The binder covers a helical surface of ribosome-recycling factor from Katanobacteria, where segments from the two ends of the target chain present hydrophobic side chains among charged and polar ones. It is a 66-residue minibinder that meets this surface mainly through its second and third helices. Every structure and outcome here comes from computation, with nothing measured.

Target sequence: MQVNDLSQKLALSLEYFISELTKIRTGRASSILVENIEVAAYGSKMKIKELGSISVPEPQVILISPWDKSLLSEIDKALRESTLGVNPITGSDTVKVVIPSLTEERRKEMVKVVSTKLEECRNSVRNIRQDAMKEIDKAFADKEIGEDEKFSSKDKVEEVVKDFSHRADETAEKKKDDILRV

Starting binder: SRNLTPKQKELIEILKQYKDILEGDEFVVLALRIARKYFAGSAEELDEFLAEAFDVMDAAFKRRNQ

Backbone model:
Amino acid sequence: MQVNDLSQKLALSLEYFISELTKIRTGRASSILVENIEVAAYGSKMKIKELGSISVPEPQVILISPWDKSLLSEIDKALRESTLGVNPITGSDTVKVVIPSLTEERRKEMVKVVSTKLEECRNSVRNIRQDAMKEIDKAFADKEIGEDEKFSSKDKVEEVVKDFSHRADETAEKKKDDILRV
Amino acid sequence: SRNLTPKQKELIEILKQYKDILEGDEFVVLALRIARKYFAGSAEELDEFLAEAFDVMDAAFKRRNQ
């Protein structure tokens, strides 16, 4: 097997696995949840990020500070009408959005889903490794490569597989930490 | 530090524009799609690009968690 083909198969497996993780929402506040919500402002529709600063002072809290305080009520209205399912708290200068937290039971369930997806990725990687090793052994048996090239090729396969496995493990651990973060 | 090709450097700079916008898993998916699209012909270039992209993501995550 060419090393290029091995890396491509591993990268595809890793991409699929991590794209599945992106579907698991952590329930944590992020400016991206609100920044593109359109607000009726100045006779037009404008995005919240164009109307003020957005910060995340606490893990479940989004704070919107509009440049123009007259927009507070329109921002509140747009947030209430959004698909976020939130009840913002509008102060004198800010709109505060509290993102509902996930229950501990739901967080543990999501961590198990991440672990299941990781194991599926590990199985795919294992199969790719086995196929690569089998092809190297066949090339040696067919006298297409010598003994030194056989061993160096197998060492290269192990190195690449180890790198991709580490990347999968690291990404899964970061996702689990994000889900569990209080 | 890695000796990246000019193409790798260009694409890393593009990725960096998303480091503070995308969640870590979303960033990695984008990096993987770019790597597979632009470095299909060279495992070395693909692996070097991904290593650099993961370093960018790790640095961004450290900054967010401080």

Each trial mutates the template, meaning the best binder so far, and is compared with it.

## Trial 1: V29K

What is the likely effect of V29K? A large loss in predicted binding. V29, on helix 2, rests against the target's I18 and S19, and with lysine the binder has no reliable placement. A long, charged side chain probably suits the greasy I18 poorly.

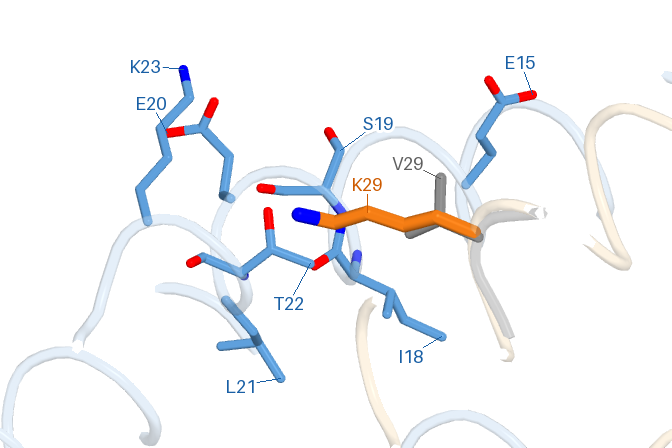
V29K on the template's pose, with the old side chain gray, the new one orange and target residues, including I18 and S19, blue. These views use one predicted model apiece and draw its polar contacts as dashes; the text follows the consensus of the predictions, so the two can differ.

## Trial 2: L32D

Would dropping L32D from consideration mean missing a better binder? No, predicted binding declines steeply. L32 nestles among the target's A11, L14 and E15, whereas the variant cannot be docked with confidence. Aspartate presumably removes hydrophobic packing while bringing a negative charge toward E15.

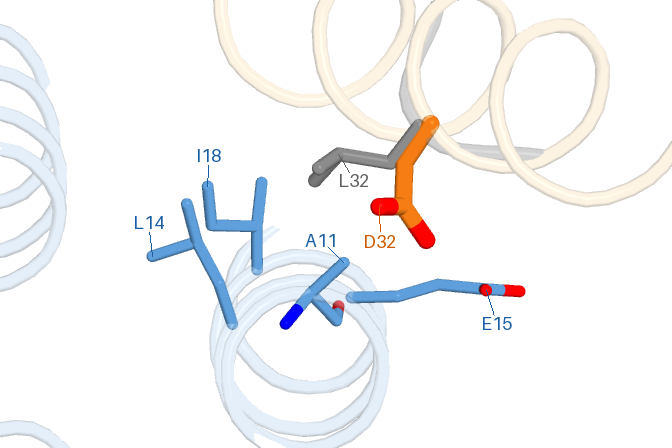
L32D on the template's pose, near target A11, L14 and E15.

## Trial 3: E26N and R33N

Does binding rise after E26N with R33N? No, it is predicted to fall sharply. E26 lies against target T22, and R33 forms a salt bridge with target E15. With two short, neutral asparagines, no convincing complex emerges. Losing the bridge may matter, but neither mutation is tested alone.

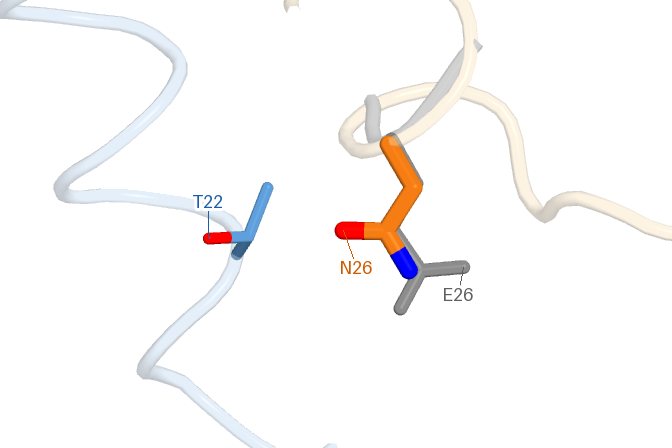
E26N on the template's pose, beside target T22.

## Trial 4: G24E and F61R

Up, down or flat: where does binding go after G24E with F61R? Up, by a wide predicted margin, and this variant becomes the template. G24 has no stable partner, while E24 leans on target K174. F61 only grazes K174, while R61 forms a salt bridge with target E170, despite the target's positive R167 nearby.

Elsewhere, binder A40 and D47 gain hydrogen bonds to target Q8 and S7, binder D58 switches its bridge from K174 to R167, and binder N65 loses target R181. The added polar contacts plausibly help, though the credit belongs to the pair.

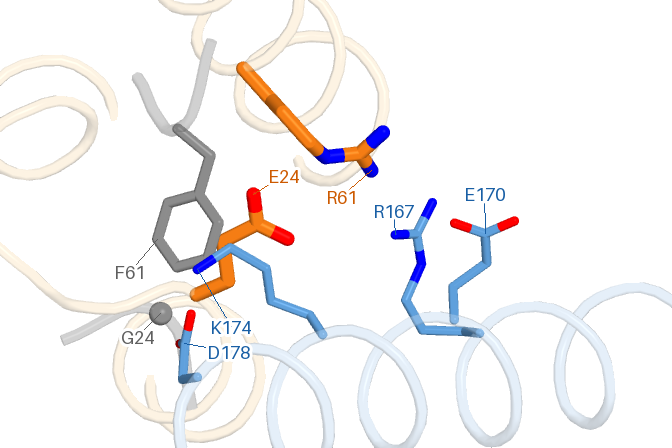
G24E and F61R among target R167, E170, K174 and D178.

## Trial 5: L32F and M57A

Is L32F with M57A tolerated without loss of affinity? No, much of the predicted affinity is lost. L32 fits against target A11, L14 and E15, while M57 merely brushes target R167. The variant's position is uncertain. Crowding by the phenyl ring is one possibility, but this trial cannot separate the mutations.

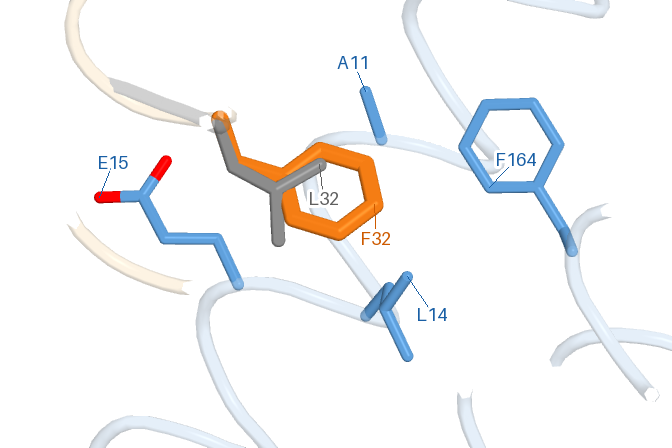
L32F on the template's pose, near target A11, L14, E15 and F164.

## Trial 6: A43L and F54K

Would A43L with F54K hurt the binder's grip? Yes, modelled binding weakens greatly, leaving no dependable pose. On helix 3, A43 sits against target V3 and N4, with a backbone hydrogen bond to N4, and F54 lies along target R167. Leucine may be too bulky, lysine may repel the arginine, or both.

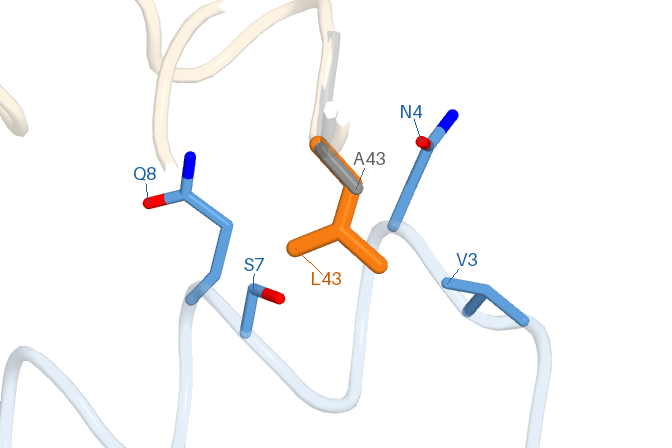
A43L on the template's pose, beside target V3 and N4.

## Trial 7: S42P and L50R

What should we expect from S42P with L50R? A large predicted loss in binding. S42, in a loop, skims target N4, and L50 presses on target F164. The variant finds no clear placement. Arginine may spoil a hydrophobic contact, and proline may distort the loop.

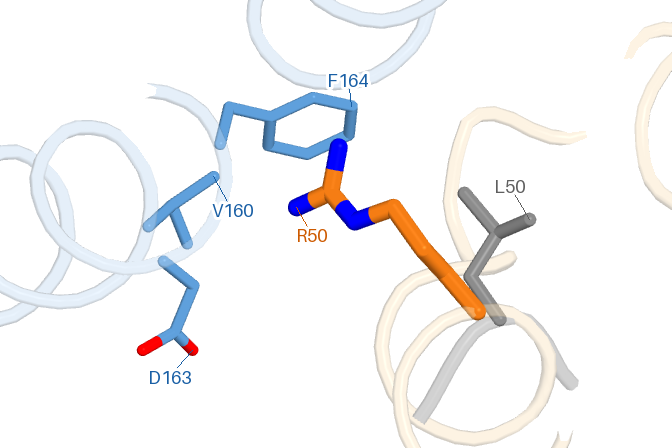
L50R on the template's pose, near target V160, D163 and F164.

## Trial 8: D47N

If we skip D47N, do we miss a better binder? Yes, it is predicted to bind better, and it joins the template. Both aspartate and asparagine hydrogen-bond to target S7, so the contacts do not explain the gain. Perhaps a neutral amide is easier to shield from water than a charge.

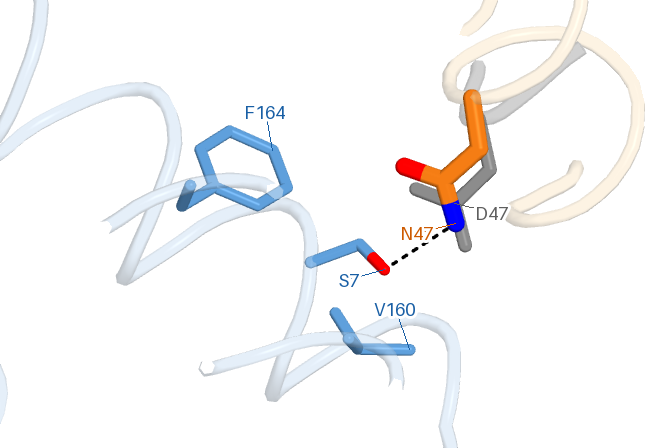
D47N with target S7, V160 and F164.

## Trial 9: F54M

Does F54M raise binding? No, computed binding falls a long way. F54 rests on target R167, while methionine finds no lasting contact. Binder A40 also loses backbone hydrogen bonds to target N4 and Q8, although binder G41 gains one to N4. A flat ring probably supports the arginine better than a flexible chain does.

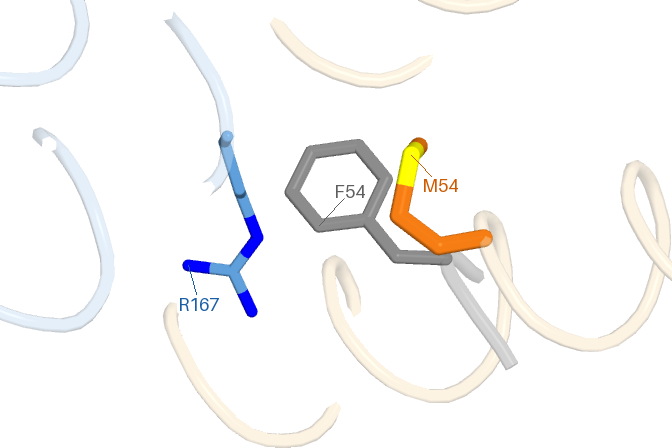
F54M beside target R167.

## Trial 10: V29D and R36K

Is binding up, down or flat after V29D with R36K? Far down in the prediction, with no trustworthy pose. V29 covers target I18 and S19, while R36 lies over target A11 and L12 and bridges to E15. Together with V29K, this suggests that position 29 dislikes either charge, though R36K may contribute.

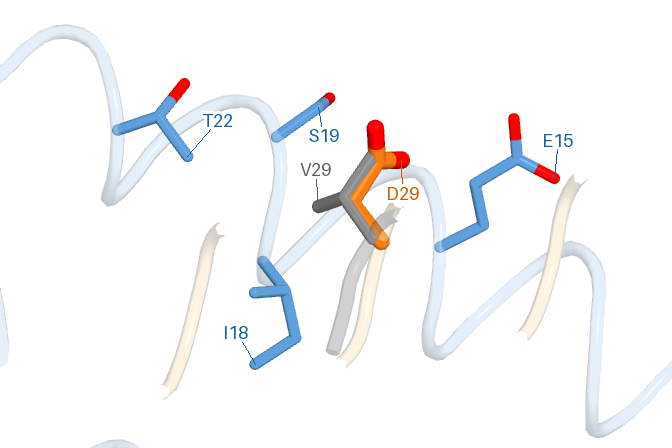
V29D on the template's pose, near target E15, I18 and S19.

## Trial 11: S42N

Can the binder take S42N without losing affinity? Yes, predicted affinity is about the same, and the template keeps serine. S42 now makes a backbone hydrogen bond to target N4, which asparagine only brushes, so that bond seems dispensable.

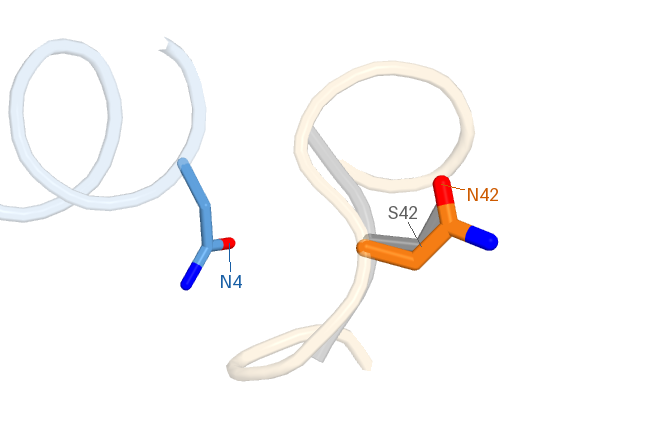
S42N beside target N4.

## Trial 12: L32F

Would L32F alone loosen the binder's hold? Yes, predicted binding is far weaker. Leucine's fit against target A11, L14 and E15 gives way to an unresolved complex. L32F is therefore damaging even without M57A, which suggests that this site selects for shape as well as hydrophobicity.

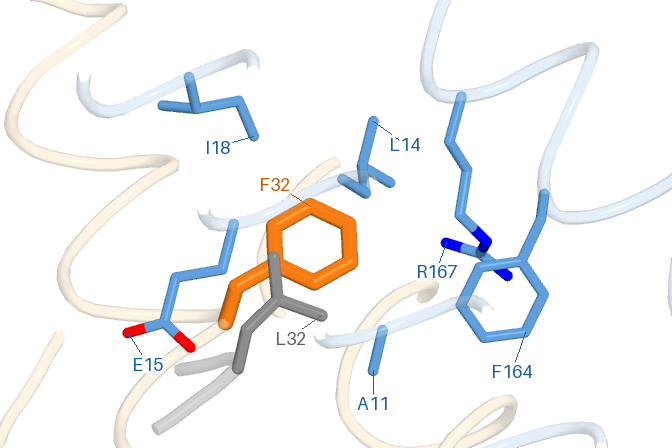
L32F among target A11, L14, E15 and F164.

## Trial 13: R36K and L46H

What is R36K with L46H likely to do? It greatly reduces predicted binding, and the pose becomes unreliable. R36 touches target A11 and L12 and pairs with E15, while L46 lightly meets target S7, Q8 and F164. Lysine keeps the charge but may lack arginine's reach, and histidine adds polarity. Either could be responsible.

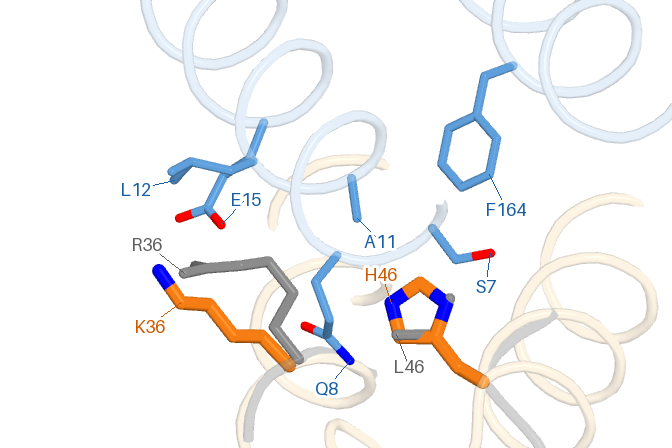
R36K and L46H on the template's pose, near target S7, Q8, A11, L12, E15 and F164.

## Trial 14: R61T

Would leaving out R61T cost us a better binder? No, predicted binding declines. R61's salt bridge to target E170 disappears, and threonine has no steady partner. Binder E24 gains a bridge to target R167, while binder A40 loses its backbone bond to target N4. Arginine's length and charge appear useful here.

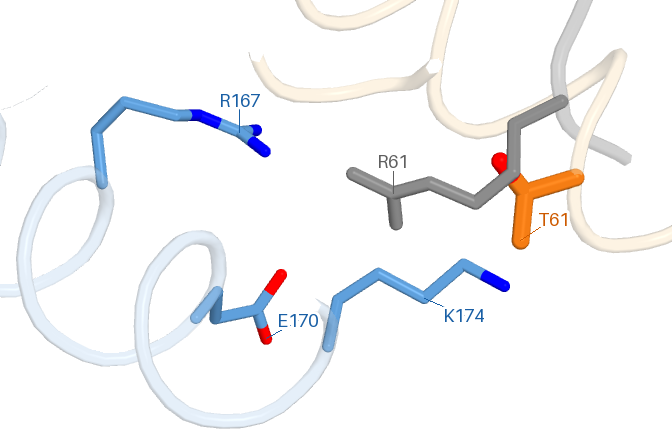
R61T with target R167, E170 and K174.

## Trial 15: V28L and F54W

Does binding increase after V28L with F54W? Yes, it is predicted to rise, and both mutations enter the template. V28 contacts target I18 and R167, and L28 keeps only I18. W54 retains phenylalanine's contact with R167, reaches target L14 and I18, and hydrogen-bonds to target T171. Binder R36 also picks up target Q8, while binder E24 leaves target K174. The larger ring is an attractive explanation, but it is not tested apart from V28L.

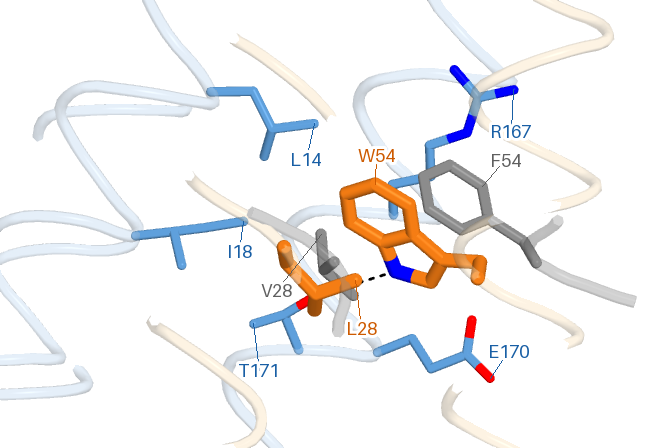
V28L and F54W among target L14, I18, R167 and T171.

## Trial 16: D25K and E26N

Up, down or flat after D25K with E26N? Predicted binding is sharply down, and the binder cannot be placed with confidence. Both original residues lie against target T22, and D25 pairs with target K175. Lysine would turn that attraction into repulsion, although E26N may share the blame.

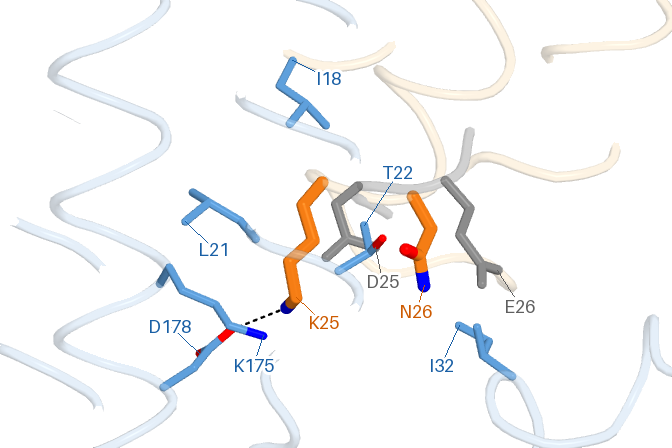
D25K and E26N on the template's pose, near target T22, K175 and D178.

## What the target wants

The best design is that of trial 15. It carries G24E, V28L, D47N, F54W and F61R, and is predicted to bind far better than the start, with a confidently modelled interface.

Final binder: SRNLTPKQKELIEILKQYKDILEEDEFLVLALRIARKYFAGSAEELNEFLAEAWDVMDAARKRRNQ

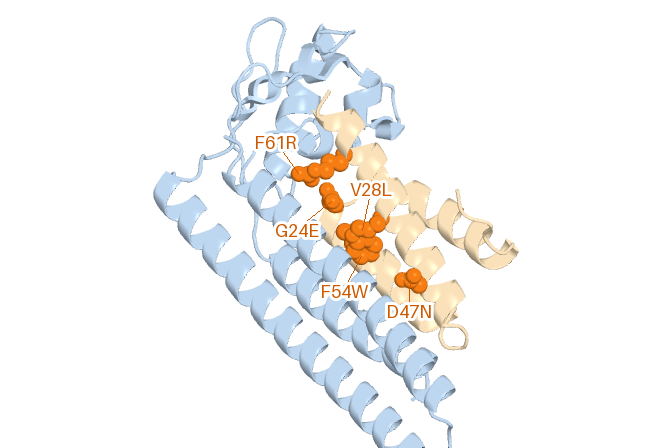
The final complex, with the target pale blue, the binder pale orange and side chains that differ from the start as orange spheres.

The predictions favor a fitted hydrophobic center. Binder L28, V29 and L32 cover the target helix around A11, L14 and I18, and binder L50 meets target F164 and R167. Binder position 54 does best with an aromatic ring, and tryptophan there spans both target segments.

Around that center, they favor complementary charges: binder R33 and R36 facing target E15, binder D25 facing target K175, and binder R61, which pairs with target D178 in the final model. Neutral asparagine is preferred to aspartate at binder position 47, where it ends up hydrogen-bonding to target D163 and R167. Small A43 sits close against target V3 and N4, while the binder's neighboring position 42 accepts serine or asparagine.

The clearest things to avoid in the binder are lysine at 29, aspartate or phenylalanine at 32, methionine at 54 and threonine at 61. Paired mutations also caution, less directly, against altering the salt-bridging residues at 25, 33 and 36, enlarging 43, or placing charge at 50 or 54.